Target, a DUF503 domain-containing protein: MKLITIKAFIGSNNKTKKLEVDKIISTVNANHEAFTLQYPVIGCWKGEVEETAVLYLSGERQKVMNTLSELKEVLDQETIAYQIENDLQLI

Starting antibody Fv: VH: QVQLVQSGAEVKKPGASVKVSCKASGYIFLKYSLHWVRQAPGQGLEWMGYISRGDIATKYHQNFKDRVTMTRDTSISTAYMELSRLRSDDTAVYYCARNSNSTGSFLAIDYWGQGTTVTVSS VL: DIVMSQSPSSLSASVGDRVTITCKSSQSLLFSGDGLNRLAWYQQKPGKSPKLLIYWASNRASGVPDRFSGSGSGTDFTLTISSLQPEDFATYYCQQSSKGRTFGQGTKLEIK

Backbone model:
Amino acid sequence: MKLITIKAFIGSNNKTKKLEVDKIISTVNANHEAFTLQYPVIGCWKGEVEETAVLYLSGERQKVMNTLSELKEVLDQETIAYQIENDLQLI
Amino acid sequence: QVQLVQSGAEVKKPGASVKVSCKASGYIFLKYSLHWVRQAPGQGLEWMGYISRGDIATKYHQNFKDRVTMTRDTSISTAYMELSRLRSDDTAVYYCARNSNSTGSFLAIDYWGQGTTVTVSS
Amino acid sequence: DIVMSQSPSSLSASVGDRVTITCKSSQSLLFSGDGLNRLAWYQQKPGKSPKLLIYWASNRASGVPDRFSGSGSGTDFTLTISSLQPEDFATYYCQQSSKGRTFGQGTKLEIK
């Protein structure tokens, strides 16, 4: 199985204008024992500035993509931007 | 083995509420999303909403969001769907149903309860 | 809501026939992250709970006979029964899981 590392950019809720950090953590932790979430950061999407979280997640490709799909639904996001990164190294 | 066993048939008057229970066994209850789907007599399936795994979120279809509440009690492995302000067109069989695996709510619904008939007399 | 339209609403066929049911969605069901379509097919026999046949448009669920197959991508999907059996008399539903959930209106399959 091929492992991937992603960096995902998760914006604030469109209605409340708040970053739903607890939902992000709970959703990711349901499938993954290790990840890093950096928040708050300033994101800009289609010219609108918002509080954003950056999720760093490594794992099997389908498992990572399942988590991104679930985050999109749980958070009511239309789109989640992400990048595929180099593999996570451990020492 | 996975089982979802629902409460018995209900007869209600218009304006009342109904609360259908769904007792789960054979799996780790909180690890899976649970959906509610209804079917009026002679009609198709209608998704009402779900509670996500871990109770992280609830989502209700817009047709029901003002009248439905979905909850679960993990101590007795039981989920509930309560529908208020009942109308005659709420007469249907109500199913609870679980996703096929624990990895996300976007996956197919594979395990269904036996259904609960709710009749709303006009 | 994503609208799901099935065709035909009903059909009659003989044992051994090849049967095709189509389902169209008002929006693409393809998730670009994994290239999988959020489309499932269900079989429901009278008086029974629905049974999952196909998930991700083309994957057979456990215990589903090989004669059932799914195909399609994006907005257009097909369920095929390659050699109809007497036990396949049922109503069939497609269902999207891309945004909430929506079932098609159903296709009633009657065996001549």
């Amino acid at each position: 199985m091929k492992l991937i590392t992603i960096k995902a950019f998760i914006g604030s809720n469109n209605k409340t204008k708040k970053l739903e950090v607890d939902k992000i953590i709970s959703t990711v932790n349901a499938n993954h024992e290790a990840f890093t979430l950096q928040y708050p950061v300033i994101g800009c999407w289609k010219g609108e500035v918002e509080e954003t979280a950056v999720l760093y997640l490594s794992g099997e490709r389908q498992k990572v993509m399942n988590t991104l799909s679930e985050l999109k639904e749980v958070l009511d996001q239309e789109t989640i931007a992400y990048q595929i990164e180099n593999d996570l190294q451990l020492i | 083995q996975v089982q979802l066993v629902q409460s018995g048939a209900e007869v209600k008057k218009p304006g009342a509420s109904v609360k259908v229970s769904c007792k789960a066994s054979g799996y780790i209850f909180l690890k899976y999303s649970l959906h509610w789907v209804r079917q009026a007599p002679g009609q198709g399936l209608e998704w009402m909403g779900y509670i996500s795994r871990g109770d992280i979120a609830t989502k209700y279809h817009q047709n029901f969001k003002d009248r439905v509440t979905m909850t679960r009690d993990t101590s007795i492995s039981t989920a509930y769907m309560e529908l208020s302000r009942l109308r005659s067109d709420d007469t249907a069989v109500y199913y609870c149903a679980r996703n096929s695996n624990s990895t996300g709510s976007f996956l197919a619904i594979d395990y269904w309860g036996q259904g609960t008939t709710v009749t709303v007399s006009s | 809501d994503i609208v799901m339209s099935q065709s035909p609403s009903s059909l009659s066929a003989s044992v051994g026939d090849r049967v095709t049911i189509t389902c169209k969605s008002s929006q693409s069901l393809l998730f670009s992250g994994d290239g999988l379509n959020r489309l499932a097919w269900y079989q429901q026999k009278p008086g029974k709970s629905p049974k999952l046949l196909i998930y991700w448009a083309s994957n057979r669920a456990s215990g589903v006979p090989d004669r059932f197959s799914g195909s399609g991508s994006g907005t257009d999907f097909t369920l095929t029964i390659s050699s109809l059996q007497p036990e396949d008399f049922a109503t069939y539903y497609c269902q999207q899981s891309s945004k909430g959930r929506t079932f098609g209106q159903g296709t009633k399959l009657e065996i001549k």

Binder residues carry H: (heavy) or L: (light), target residues have no prefix, and numbering is sequential along each chain. The site was mostly helical, spanning K23 to N31 and R61 to V74, with an acidic stretch formed by E70, E73 and the loop residues D76 and E78. All structures and effects on binding were computed, not measured. Each step mutated the parent, the best design so far.

The first step was H:S33N + L:L36K. The serine had no stable contact, and the leucine only grazed Q62. Were the binder to take on both, the predicted result would be better binding, so this became the parent. H:N33 stayed clear, while L:K36 and L:W56 settled against Q62, whose polar side chain may prefer lysine to leucine.

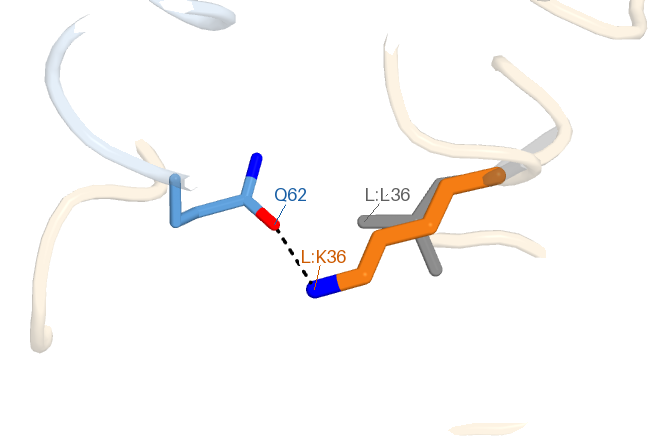
L:L36K beside Q62, with the old side chain gray, the new one orange and target residues blue. These views use one predicted model apiece and draw its polar contacts as dashes; some don't hold up in repeat predictions, and the text doesn't count them.

H:Y50K + L:G33E replaced a tyrosine that lay against and hydrogen-bonded to E73, and a glycine whose backbone bonded to R61. The modelled mutant looked like a large step backward. H:K50 formed a salt bridge with E73, and L:E33 kept the backbone bond and reached Y82, but H:K59 lost V74. Charge pairing may be a poor substitute for the ring's fit.

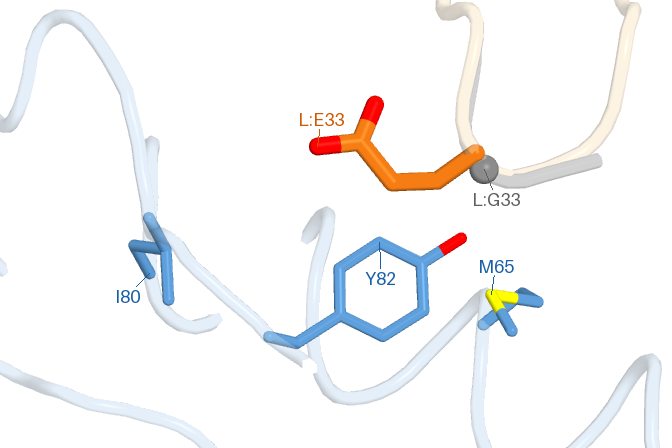
L:G33E with M65, I80 and Y82.

H:T58I + H:T103E changed threonines in CDR-H2 and CDR-H3 that had no regular partner. Relative to the parent, the pair strengthened the predicted association and was kept. Neither new residue held a contact, though H:N101 met E70 and L:W56 left Q62. The contacts did not clearly explain the gain.

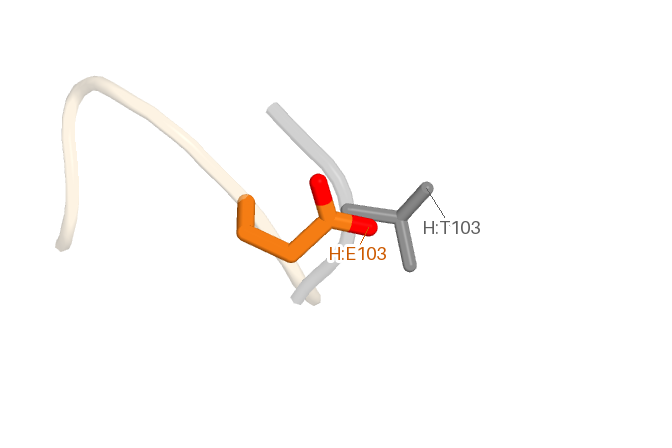
H:T103E, with the old binder laid onto the new pose and no target residue close enough to draw.

H:I56Q + H:K59H altered CDR-H2, where the isoleucine rested on K23 and S26, and the lysine paired with D76, touched V74 and bonded to its backbone. The expected result was a loss of binding. H:Q56 disengaged, and H:H59 made only a hydrogen bond to the E73 backbone. Lost packing, the lost salt bridge or both were probably responsible.

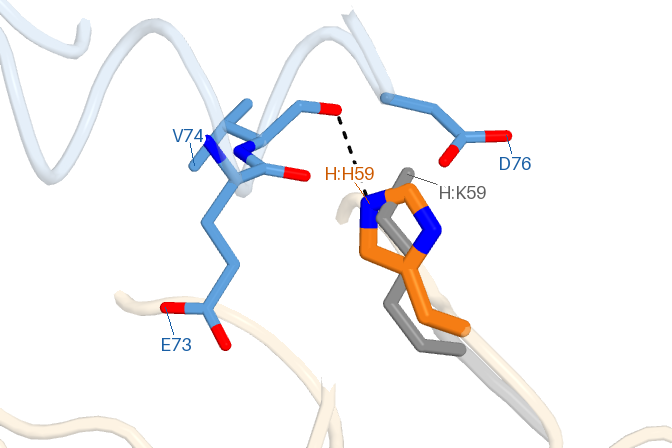
H:K59H with E73, V74 and D76.

L:D34Y + L:R101L removed a CDR-L1 aspartate that hydrogen-bonded to Q62 and touched M65, and a CDR-L3 arginine salt-bridged to E73. In the model, this looked like a major setback. No reliable placement emerged, perhaps because two polar anchors went at once.

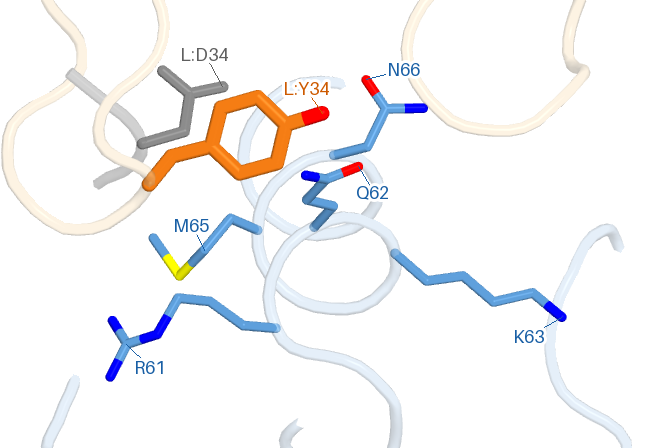
L:D34Y with R61, Q62, K63, M65 and N66.

H:F29I + L:S98A changed residues in CDR-H1 and CDR-L3 without lasting contacts. The predicted association was essentially unaltered, and the parent stayed. Neither replacement engaged the target, and shifts elsewhere, including L:W56 displacing L:K36 at Q62, may have cancelled out.

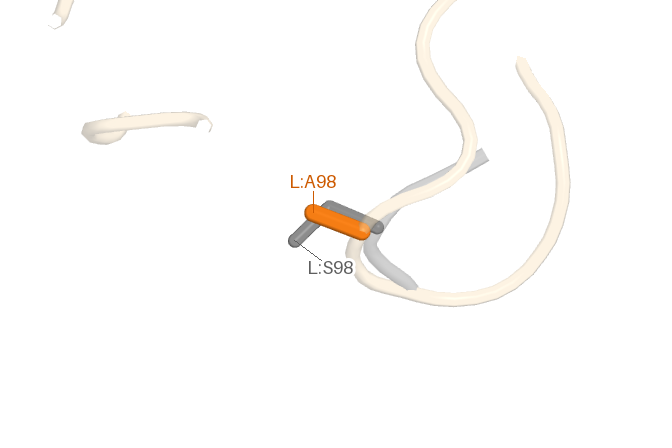
L:S98A, with no target residue near enough to show.

H:R53Y + H:I56M + L:F31T + L:D34H spanned both chains. H:R53 had hydrogen-bonded to N31 and paired with E70, H:I56 touched K23 and S26, L:F31 lay on S69, and L:D34 held Q62 and M65. Adopting these would, by prediction, bring a severe loss of binding. The pose was too uncertain to trace the loss to any contact.

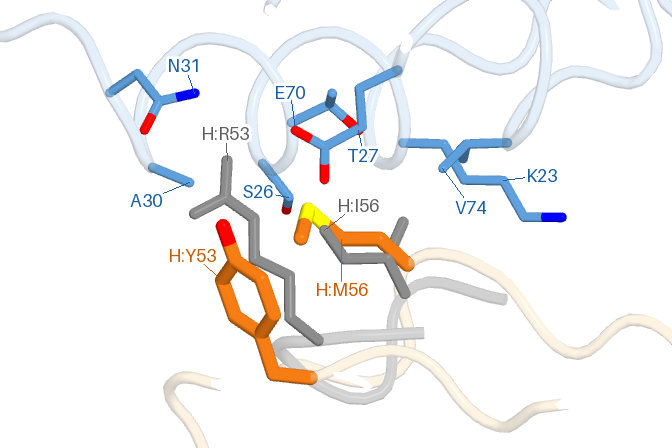
H:R53Y + H:I56M laid onto the parent's pose, near K23, S26, N31 and E70.

H:R53K + L:D34S + L:R38S + L:R101L changed the polar partners of N31 and E70, Q62, S69, and E73, respectively. The mutant looked far worse in the prediction and found no dependable pose. Removing three arginines and returning one lysine plausibly suited this acidic site poorly.

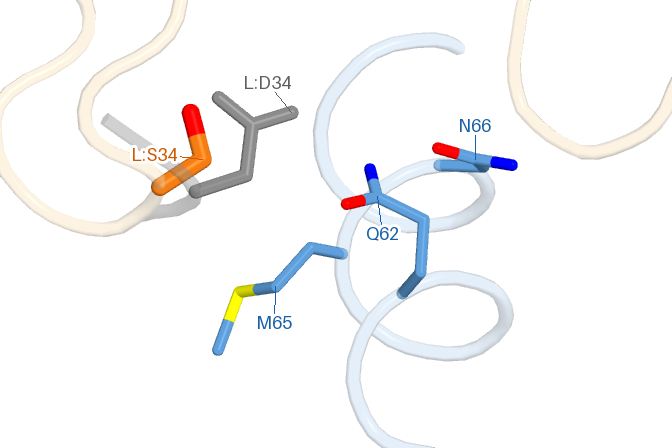
L:D34S laid onto the parent's pose, with Q62, M65 and N66.

L:F31L + L:R38T shortened two CDR-L1 neighbors of S69, one packed against it and one hydrogen-bonded to it. Relative to the parent, they greatly weakened the computed association. The binder could not be placed with confidence, suggesting that reach toward S69 mattered.

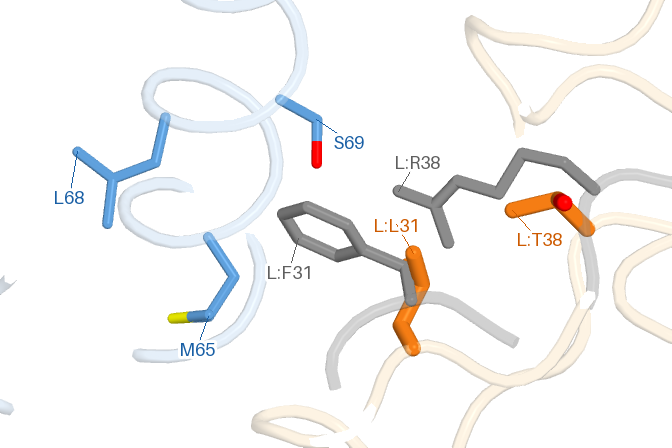
L:F31L + L:R38T with M65, L68 and S69.

H:L107S + L:D34M replaced a CDR-H3 leucine that brushed S69 and the aspartate at Q62 and M65. The predicted result was much poorer binding. H:S107 lost touch, while L:M34 lay across Q62, M65 and N66 without a hydrogen bond. Broader packing may not repay a lost polar bond.

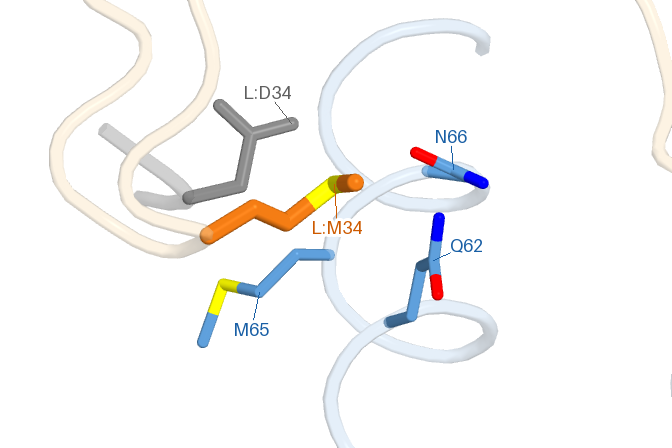
L:D34M with Q62, M65 and N66.

H:I56H + H:L107Y put rings in place of the isoleucine on K23 and S26 and the leucine skimming S69. The modelled mutant looked like a step backward. H:Y107 packed against and hydrogen-bonded to S69 and E70, but H:H56 kept only S26. Losing K23, or accommodating the bulkier tyrosine, may have outweighed the new bonds.

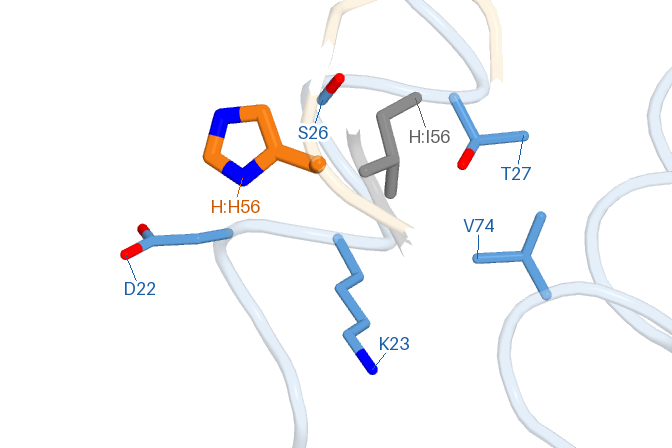
H:I56H with D22, K23, S26, T27 and V74.

L:F31V + L:G33Y changed the ring on S69 and a glycine lightly touching R61, M65 and Y82. The pair sharply weakened the predicted association. L:V31 disengaged, while L:Y33 spread over M65, L68, S69 and Y82, hydrogen-bonding to the last two. A ring at L:33 apparently could not stand in for one at L:31.

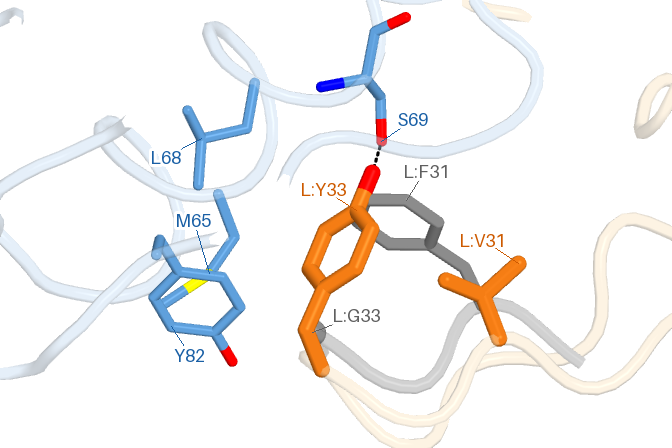
L:F31V + L:G33Y with M65, L68, S69 and Y82.

H:K59Y + H:F106T replaced the lysine holding V74 and D76 and a CDR-H3 ring on N66. Were the binder to take these on, a large loss of binding would be expected. H:Y59 held nothing and H:T106 only grazed E70, again hinting that the D76 salt bridge mattered.

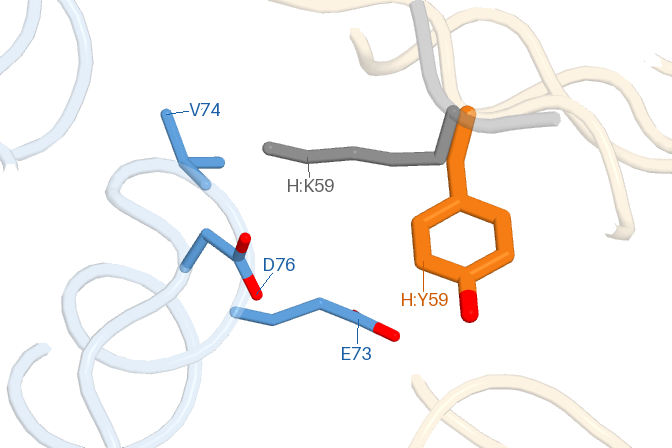
H:K59Y with E73, V74 and D76.

H:K31S + H:G104D + H:A108V + L:S98A changed four loop residues with no persistent contacts. Together they strengthened the predicted association and were carried forward. None engaged the target, but H:E103 reached Q62 and bonded through its backbone to N66, and H:L107 replaced H:N101 against E70, while L:K36 left Q62. The set may have reshaped CDR-H3, though no single mutation could be credited.

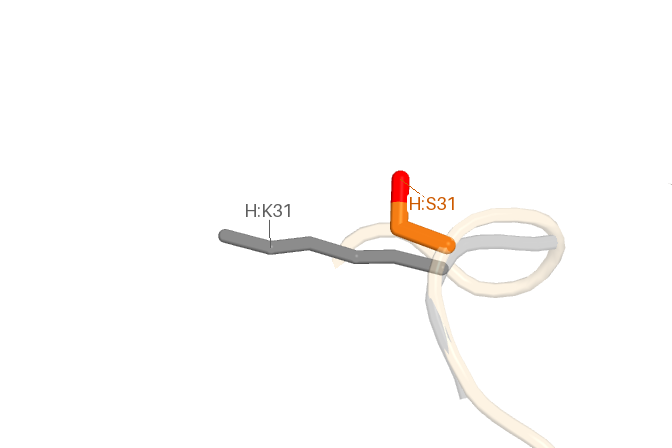
H:K31S, with no target residue within drawing range.

H:R53K + H:K59F changed the arginine at A30, N31 and E70 and the lysine at V74 and D76. The computed result was a steep loss of binding. H:K53 kept both polar links but lost A30, and H:F59 rested on E73 and V74. A ring cannot pair with D76, which likely contributed.

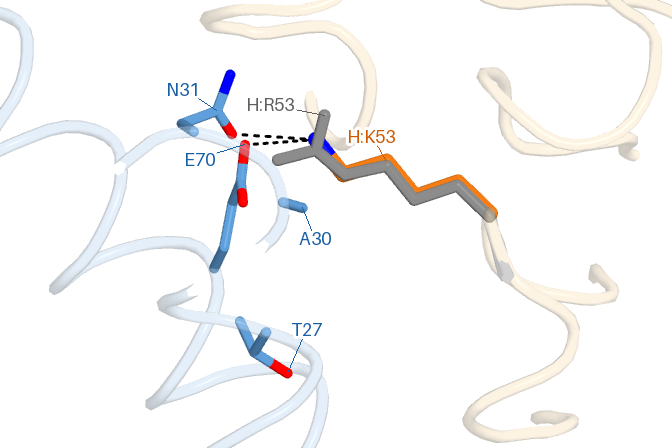
H:R53K with T27, A30, N31 and E70.

H:Y50R + H:F106L + L:G33W + L:D34N replaced the tyrosine on E73, the phenylalanine on N66 and E70, the glycine near R61, M65 and Y82, and the aspartate bonded to Q62. As modelled, this looked like a long step backward. Without a trustworthy pose, the cause remained open.

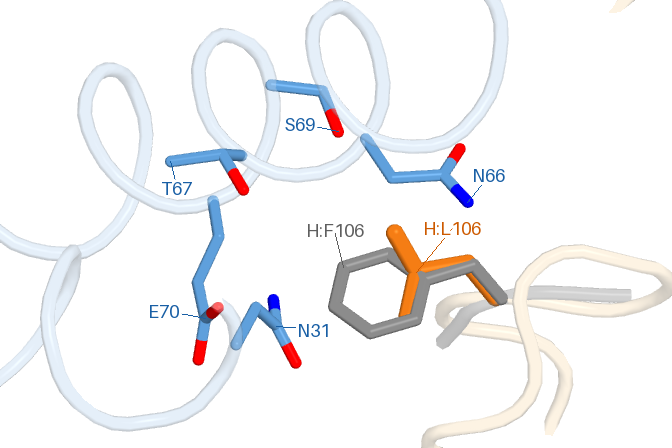
H:F106L laid onto the parent's pose, with N31, N66, T67, S69 and E70.

L:F31M + L:G33P changed the ring, by now on M65 and S69, and the glycine skimming R61, M65 and Y82. Relative to the parent, they weakened the predicted association. L:P33 gained a backbone bond to R61 and leaned on M65 and Y82, but L:M31 merely brushed K72. The missing ring or a stiffer loop could account for it.

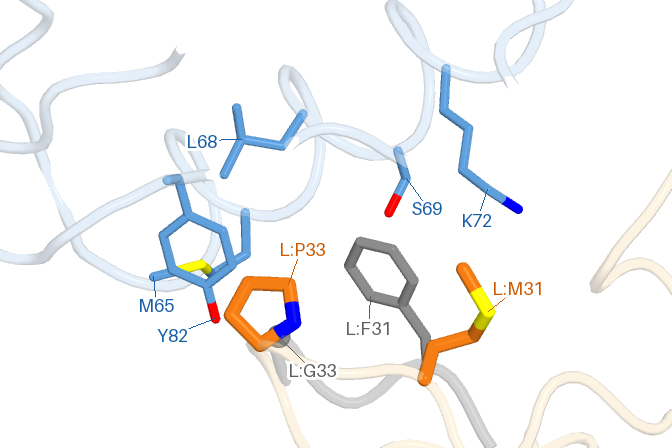
L:F31M + L:G33P with M65, L68, S69, K72 and Y82.

L:F31E + L:D34P replaced that same ring on M65 and S69 and the aspartate at Q62 and M65. The expected result was poorer binding. L:E31 hydrogen-bonded to S69 and paired with K72, but L:P34 kept only M65, and H:Y50 lost its hydrogen bond to E73. The new polar links seemingly did not cover those losses.

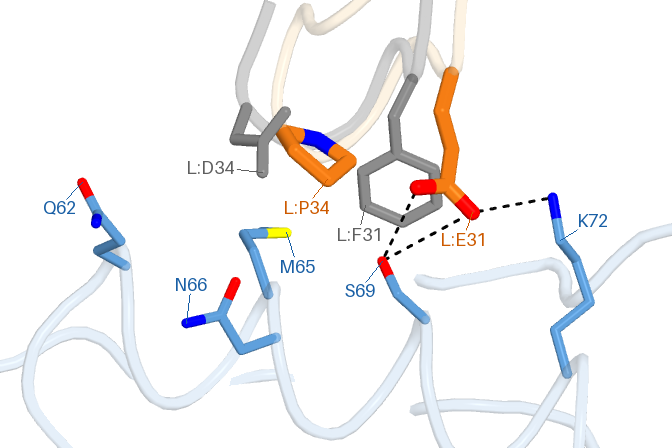
L:F31E + L:D34P with Q62, M65, N66, S69 and K72.

The best design carried H:K31S + H:S33N + H:T58I + H:T103E + H:G104D + H:A108V + L:L36K + L:S98A. Its interface was confidently modelled, and it was predicted to bind far better than the start.

Its sequence: VH: QVQLVQSGAEVKKPGASVKVSCKASGYIFLSYNLHWVRQAPGQGLEWMGYISRGDIAIKYHQNFKDRVTMTRDTSISTAYMELSRLRSDDTAVYYCARNSNSEDSFLVIDYWGQGTTVTVSS VL: DIVMSQSPSSLSASVGDRVTITCKSSQSLLFSGDGKNRLAWYQQKPGKSPKLLIYWASNRASGVPDRFSGSGSGTDFTLTISSLQPEDFATYYCQQSAKGRTFGQGTKLEIK

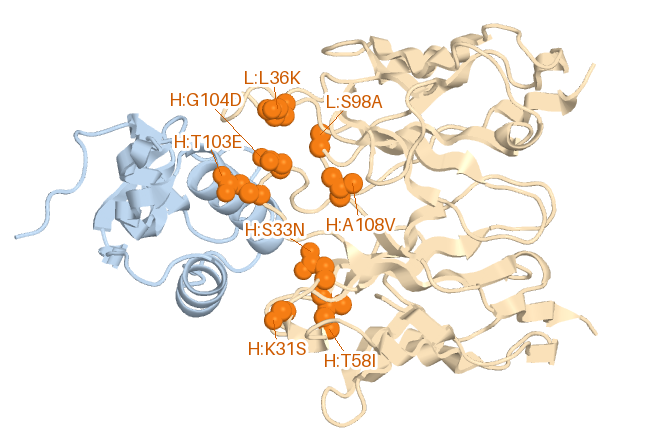
The final complex, with the target pale blue, the binder pale orange and side chains differing from the start as orange spheres.

Against this target, the predictions favored positive side chains along the acidic stretch: H:R53 at E70, H:K59 at D76, L:R101 at E73 and the unmutated L:K99 at E78. They favored rings on the helix, with H:Y50 at E73, H:F106 at N66 and E70, and L:F31 at M65 and S69. Aliphatic H:I56 at K23 and S26, a small L:G33 and the L:D34 hydrogen bond to Q62 completed the pattern. Because mutations came in groups, each preference remained an inference. The predictions disfavored trading these residues away, even for new contacts, and rewarded only changes at surrounding loop positions that had touched the target little or not at all.